The target was a LytTR family transcriptional regulator DNA-binding domain-containing protein from Paenibacillus.

Target sequence: MFLSLTKDVEGKSGFYQIKPDDVLYLSHEDGRVLFHLKNEEYTALGSLKYFYAALNASGYRYEKVDRNTVVNMDNVVLIDQNRGMLYFDEKISPYSKSCTIALTNYRSIVKQIMAINPSLIIN

Starting nanobody, numbered sequentially along its chain: QVQLAESGGGLVQPGGSLRLSCSASGGTFSDYTMGWYRQAPGKQRELVASIFKGDSGNTNYADSVKGRFTISRDNVEKRVYLEMNNLKPEDTAVYYCNAVSSEGDYWGQGTQVTVSS

All structures and binding outcomes here are computed predictions, with no measurements behind them.

Given S101T in the binder's CDR3, the model expected diminished binding. Ser101 had only grazed the target's helical Ser108, Ile109 and Gln112, yet with threonine the complex could not be modelled with confidence. A branch close to the backbone may have suited this loop poorly, although such light contacts offered no clear explanation. The starting design remained the parent.

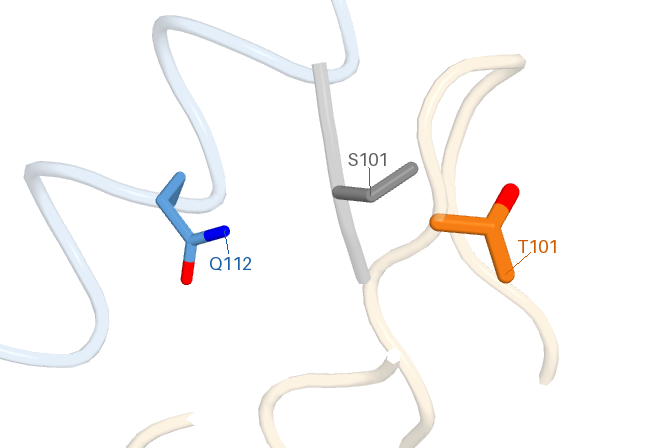
S101T is shown near target Gln112, with the old side chain gray, the new one orange and target residues blue, as in all the close-ups. These views use one predicted model apiece and draw its polar contacts as dashes; the text goes by what most predictions agree on, which may be fewer bonds.

The K53V and N98R variant was predicted to bind the target far worse and was set aside. In CDR2, Lys53 had formed a salt bridge with target Glu63 while hydrogen bonding to and resting against target Tyr52; Asn98 in CDR3 had merely brushed target Lys111. No reliable complex emerged. Valine cannot supply lysine's charge or reach, and arginine might have repelled Lys111, but neither effect was isolated.

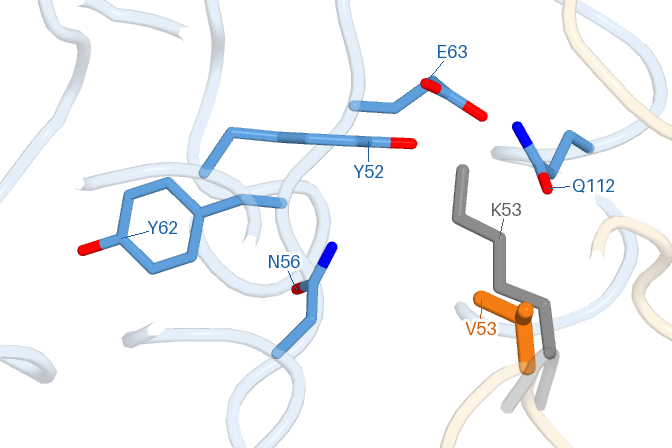
K53V, laid onto the parent's pose, is shown with target Tyr52, Asn56 and Glu63.

Binding was evaluated for N58E, which hurt it greatly in the prediction. Asn58 in CDR2 had hydrogen bonded to the backbone of target Gly59 and lain against target Arg61. Glutamate might seem a natural partner for arginine, but the variant had no dependable binding mode and was dropped. One possible reason was that a carboxylate, unlike an amide, cannot donate a hydrogen bond to a backbone carbonyl.

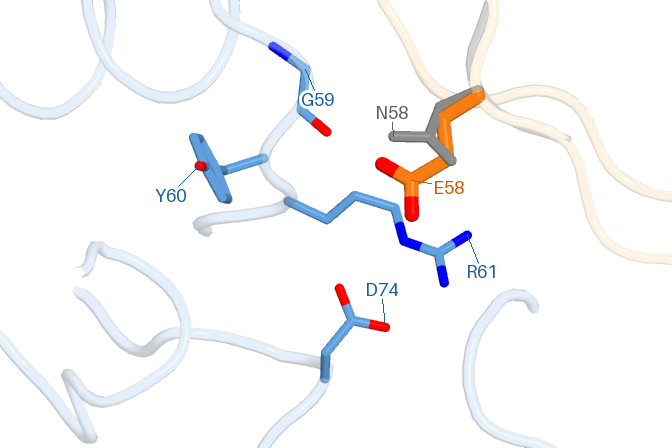
N58E, laid onto the parent's pose, is shown with target Gly59, Arg61 and Asp74.

With the parent as the baseline, T33L and S50R sharply lowered predicted affinity. Thr33 in CDR1 had hydrogen bonded to target Gln112, and Ser50 in CDR2 to the backbone of target Ala115, each also nestling against its partner. The substitutions removed both hydroxyls and added bulk beside the same helix. Either change could have accounted for the uncertain placement of this variant, and neither was kept.

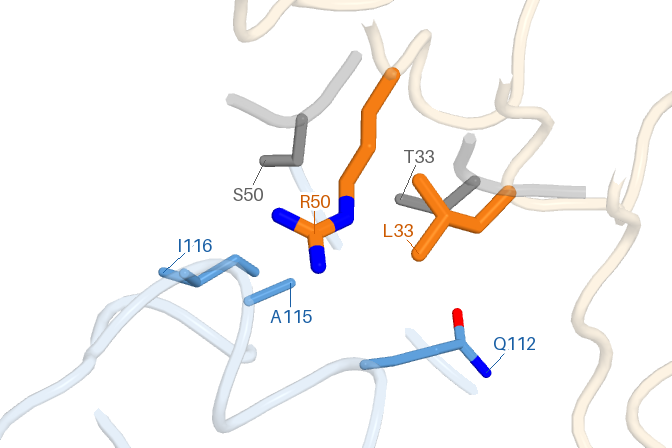
T33L and S50R are shown with target Gln112, Ala115 and Ile116.

Benchmarked against the parent, the K53Y and S102Y variant ranked far lower for predicted binding. Both original residues had met Glu63 on a target strand: Lys53 through its charge, and Ser102 in CDR3 through close packing. The backbone of Ser102 had also hydrogen bonded to target Asn105. Two tyrosines may have crowded this patch while leaving the acid without its positive partner, but no trustworthy structure was obtained. The parent stood.

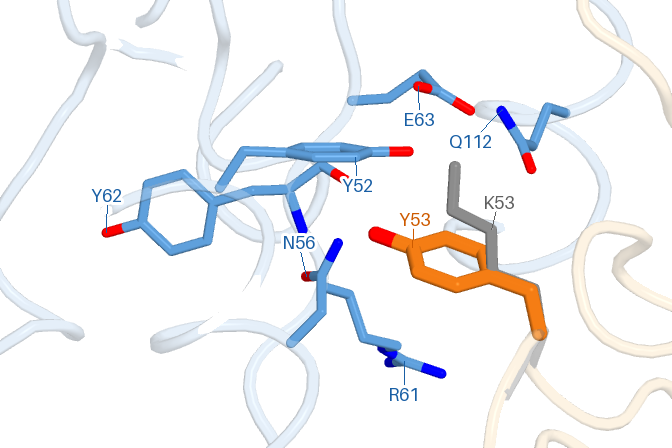
K53Y, laid onto the parent's pose, is shown with target Tyr52, Arg61 and Glu63.

The S50N and S102T variant may well have bound much less tightly than the parent, according to the model, and was discarded. Both substitutions preserved polarity while slightly enlarging a serine, one against target Ala115 and the other against target Glu63. Even so, the model could not settle on a complex. This suggested that at least one of the two sites had little room to spare.

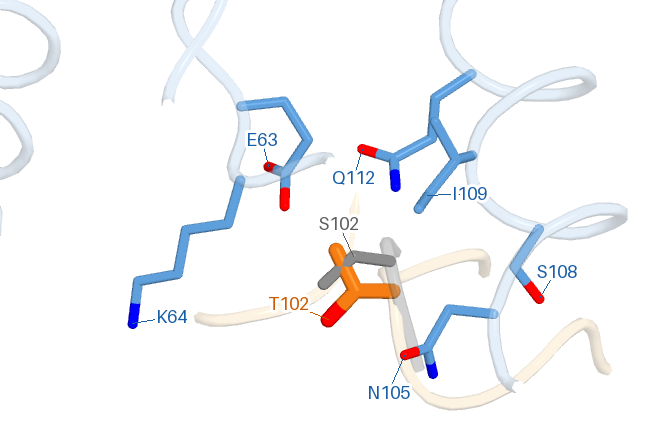
S102T is shown with target Glu63, Lys64, Asn105 and Ser108.

Given F52L and S102K, the model expected greatly diminished binding. Phe52 in CDR2 had spread its ring across target Asn56, Arg61 and Met73, and leucine offers a smaller surface without the flat face. Lysine at binder position 102 could in principle have paired with target Glu63, but no credible arrangement was found to support that idea. The pair was dropped with the responsibility undivided.

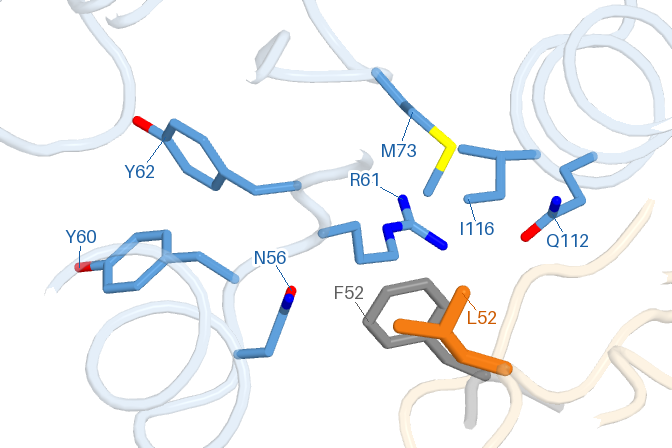
F52L is shown with target Asn56, Arg61, Met73 and Ile116.

The S56G and E103A variant was predicted to bind far worse, leaving the parent in place. Ser56 in CDR2 had been in faint contact with target Asn56 and Gly59, and Glu103 in CDR3 with target Asn105 and Ser108. These marginal contacts did not explain why the complex became uncertain. Altered loop flexibility or the lost charge might have mattered.

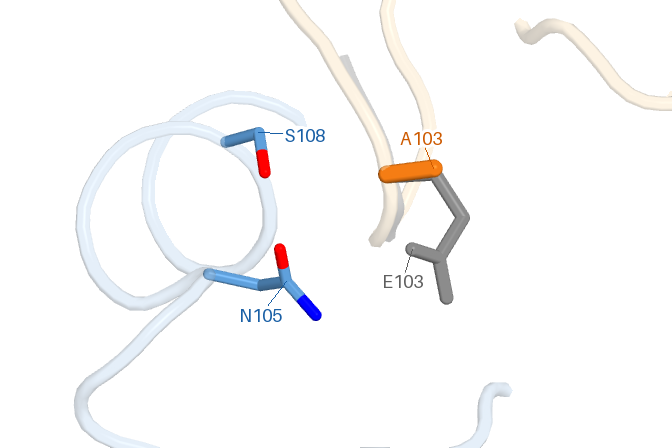
E103A is shown with target Asn105 and Ser108.

Binding was evaluated for K53L and S101A, which together hurt the prediction badly and were not retained. Leucine kept some of the hydrocarbon character of Lys53 but could offer neither the salt bridge to target Glu63 nor a side-chain hydrogen bond to target Tyr52. Alanine removed the lightly engaged hydroxyl of Ser101. As with valine and tyrosine at position 53, no firm complex resulted, which pointed toward the lysine, although a second substitution had accompanied each replacement.

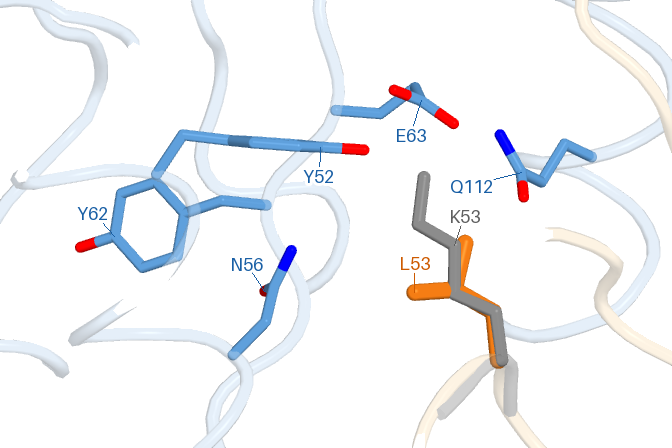
K53L, laid onto the parent's pose, is shown with target Tyr52, Asn56 and Glu63.

With the parent as the baseline, N58Y greatly raised predicted affinity. The CDR2 residue gave up asparagine's hydrogen bond to the backbone of target Gly59, stayed against target Arg61, and formed a new hydrogen bond to the backbone of target Ile116. Elsewhere, binder Asp105 came into contact with target Lys111. Tyrosine probably suited the site because its ring could lie along arginine while its hydroxyl reached a more distant backbone group. Unlike glutamate, it was also neutral and could donate a hydrogen bond. This variant became the parent.

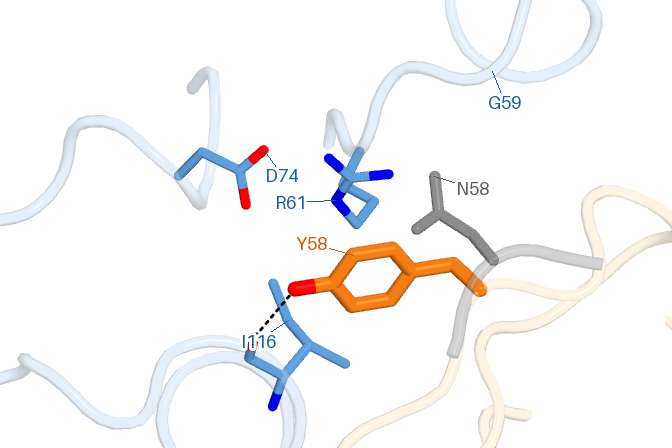
N58Y is shown with target Gly59, Arg61, Asp74 and Ile116.

Benchmarked against this new parent, the V100N variant ranked far lower for predicted binding and was rejected. Val100 in CDR3 had sat against Ser108, Lys111 and Gln112 on the target helix, whereas the asparagine variant could not be placed with any certainty. Those target residues are polar, but their side chains also present carbon surfaces. A compact, branched, nonpolar residue probably fitted them better than an amide that needed hydrogen-bonding partners.

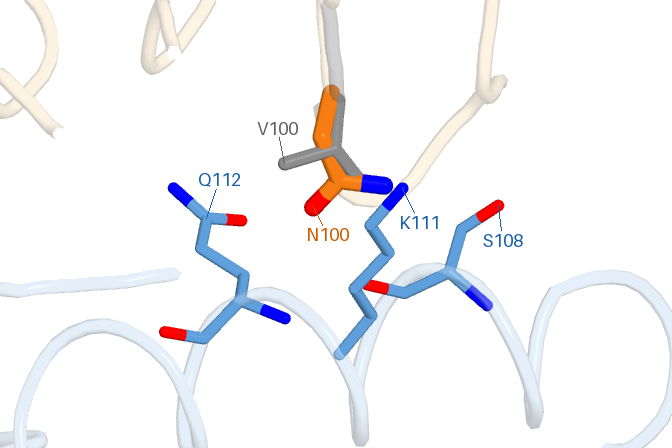
V100N is shown with target Ser108, Lys111 and Gln112.

The S101N and G104A variant may well have bound much more tightly than the parent, by the model's estimate. Both CDR3 positions kept their contacts: residue 101 hydrogen bonded through its backbone to target Ser108, as it did in the parent, and residue 104 still only skimmed that serine. The contacts therefore did not explain the gain. Replacing glycine may have steadied the loop, or asparagine may have favored its bound shape, but neither substitution was tested separately. Both joined N58Y in the new parent.

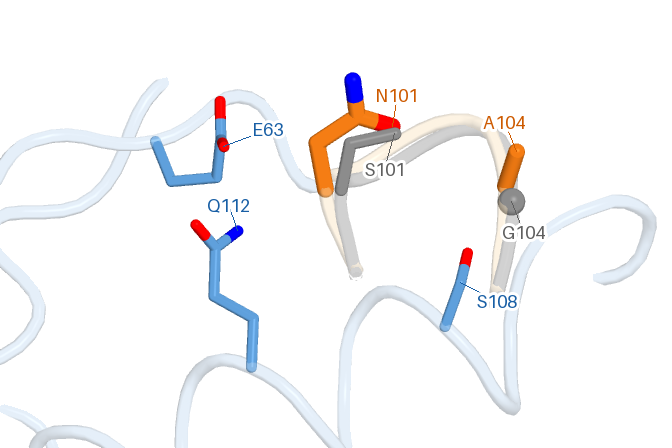
S101N and G104A are shown with target Glu63, Ser108 and Gln112.

Given T33H and S102T, the model expected severely diminished binding, so the parent was kept. Thr33 had hydrogen bonded to target Gln112 and also fitted against target Ile116. In this parent, Ser102 lay against target Glu63 and Lys64, with its backbone bonded to target Ser108. The variant yielded no convincing complex. Histidine and threonine can both hydrogen bond, so size or shape seemed the likelier problem at one or both sites.

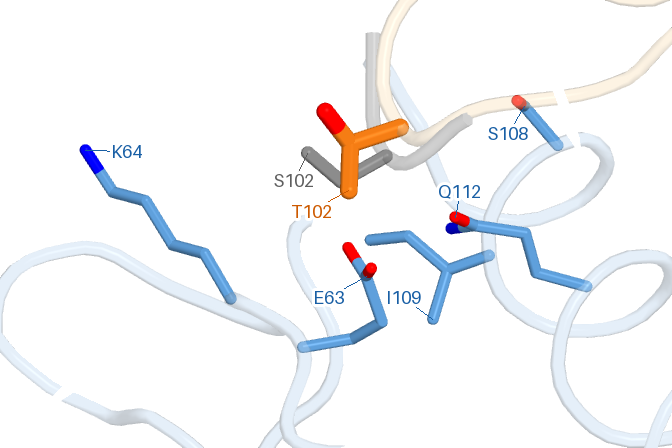
S102T is shown with target Glu63, Lys64, Ser108 and Gln112.

The V100P and D105N variant was predicted to bind the target far worse and was not carried forward. Both CDR3 residues had engaged target Lys111, Val100 by packing and Asp105 by packing and a salt bridge. Asparagine preserves aspartate's shape but lacks its charge, while proline, though nonpolar, constrains the backbone. Either could have undermined this contact, and the binder's position became uncertain.

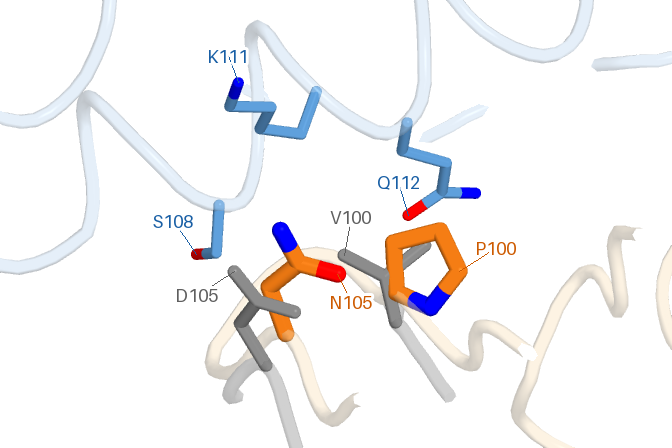
V100P and D105N are shown with target Ser108, Lys111 and Gln112.

Binding was evaluated for S50Q and F52P, which hurt it heavily in the model, and the parent stayed. Ser50 had bonded to the backbone of target Ala115, and Phe52 had contacted target Asn56, Arg61, Met73 and Ile116. No well-defined complex survived the change. Glutamine may have been too long for the serine's place, while proline removed the aromatic surface and could have distorted CDR2.

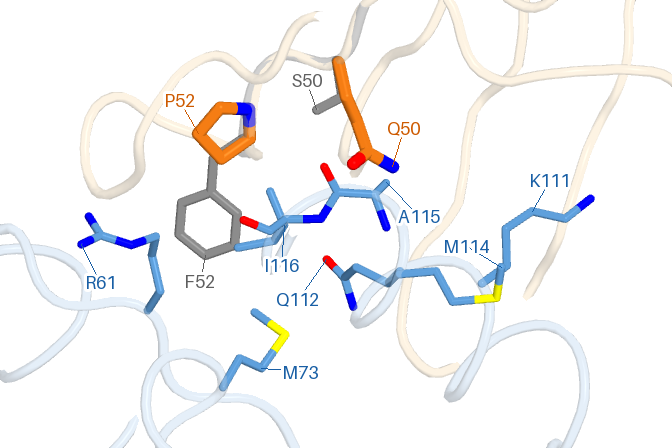
F52P and S50Q, laid onto the parent's pose, are shown with target Arg61, Met73, Ala115 and Ile116.

With the parent as the baseline, V100Q and N101R markedly lowered predicted affinity and were discarded. Glutamine put a polar group where Val100 had met target Ser108, Lys111 and Gln112. Arginine added length and charge to a residue whose hydrogen bond to Ser108 had come from its backbone. The lack of a reliable complex echoed V100N, although the arginine might also have contributed.

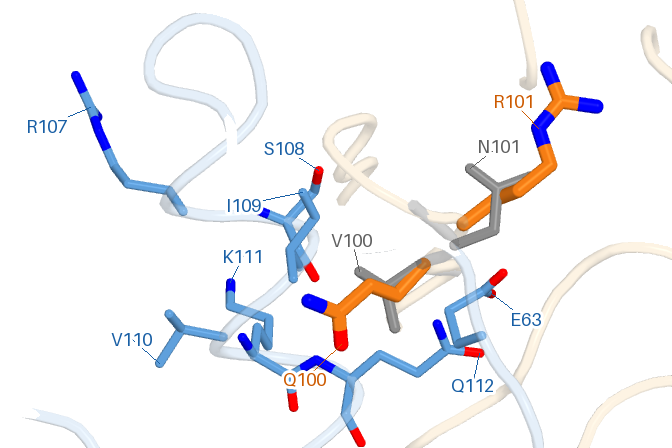
V100Q and N101R, laid onto the parent's pose, are shown with target Glu63, Ser108, Lys111 and Gln112.

The best design overall carried N58Y, S101N and G104A. It ranked far above the starting nanobody for predicted binding, and its interface was modelled with confidence.

Final sequence: QVQLAESGGGLVQPGGSLRLSCSASGGTFSDYTMGWYRQAPGKQRELVASIFKGDSGYTNYADSVKGRFTISRDNVEKRVYLEMNNLKPEDTAVYYCNAVNSEADYWGQGTQVTVSS

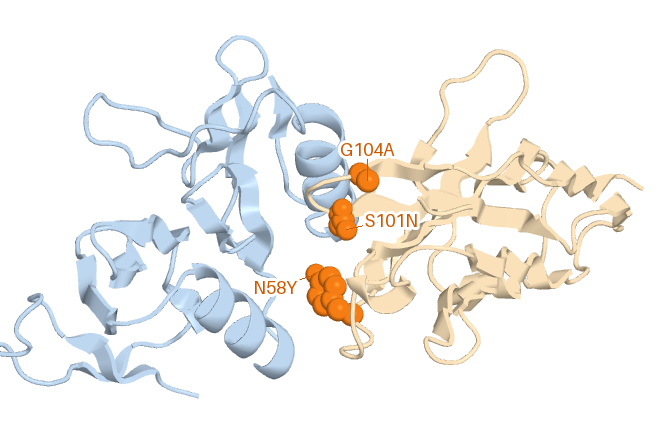
The whole final complex is shown with the target pale blue, the binder pale orange and the side chains that differ from the start as orange spheres.

The predictions favored a binder that fitted closely along the target helix from Ser108 to Ile116. There they preferred a compact nonpolar valine at binder position 100 and small hydroxyl-bearing residues at 33 and 50, facing target Gln112 and Ala115. Binder Asp105 supplied a negative charge for target Lys111, against which framework Trp107 also rested. Framework Leu47 and Asn60 met target Ala115, with Asn60 also reaching target Pro118.

Beside the helix, the predictions favored aromatic residues at binder positions 52 and 58 around target Arg61 and Ile116, with Tyr58 the one gain traced to a single substitution. They also favored the long, positive Lys53 for target Glu63 and Tyr52, and a small serine at binder position 102. Asn101 and Ala104 were supported only as a pair.

The clearest substitutions to avoid were glutamate at binder position 58, asparagine at 100 and, less severely, threonine at 101. Larger residues at 33, 50 or 102, loss of the ring at 52, and loss of the charge at 53 or 105 also accompanied much poorer predicted binding, but always alongside another substitution, so those preferences were less certain.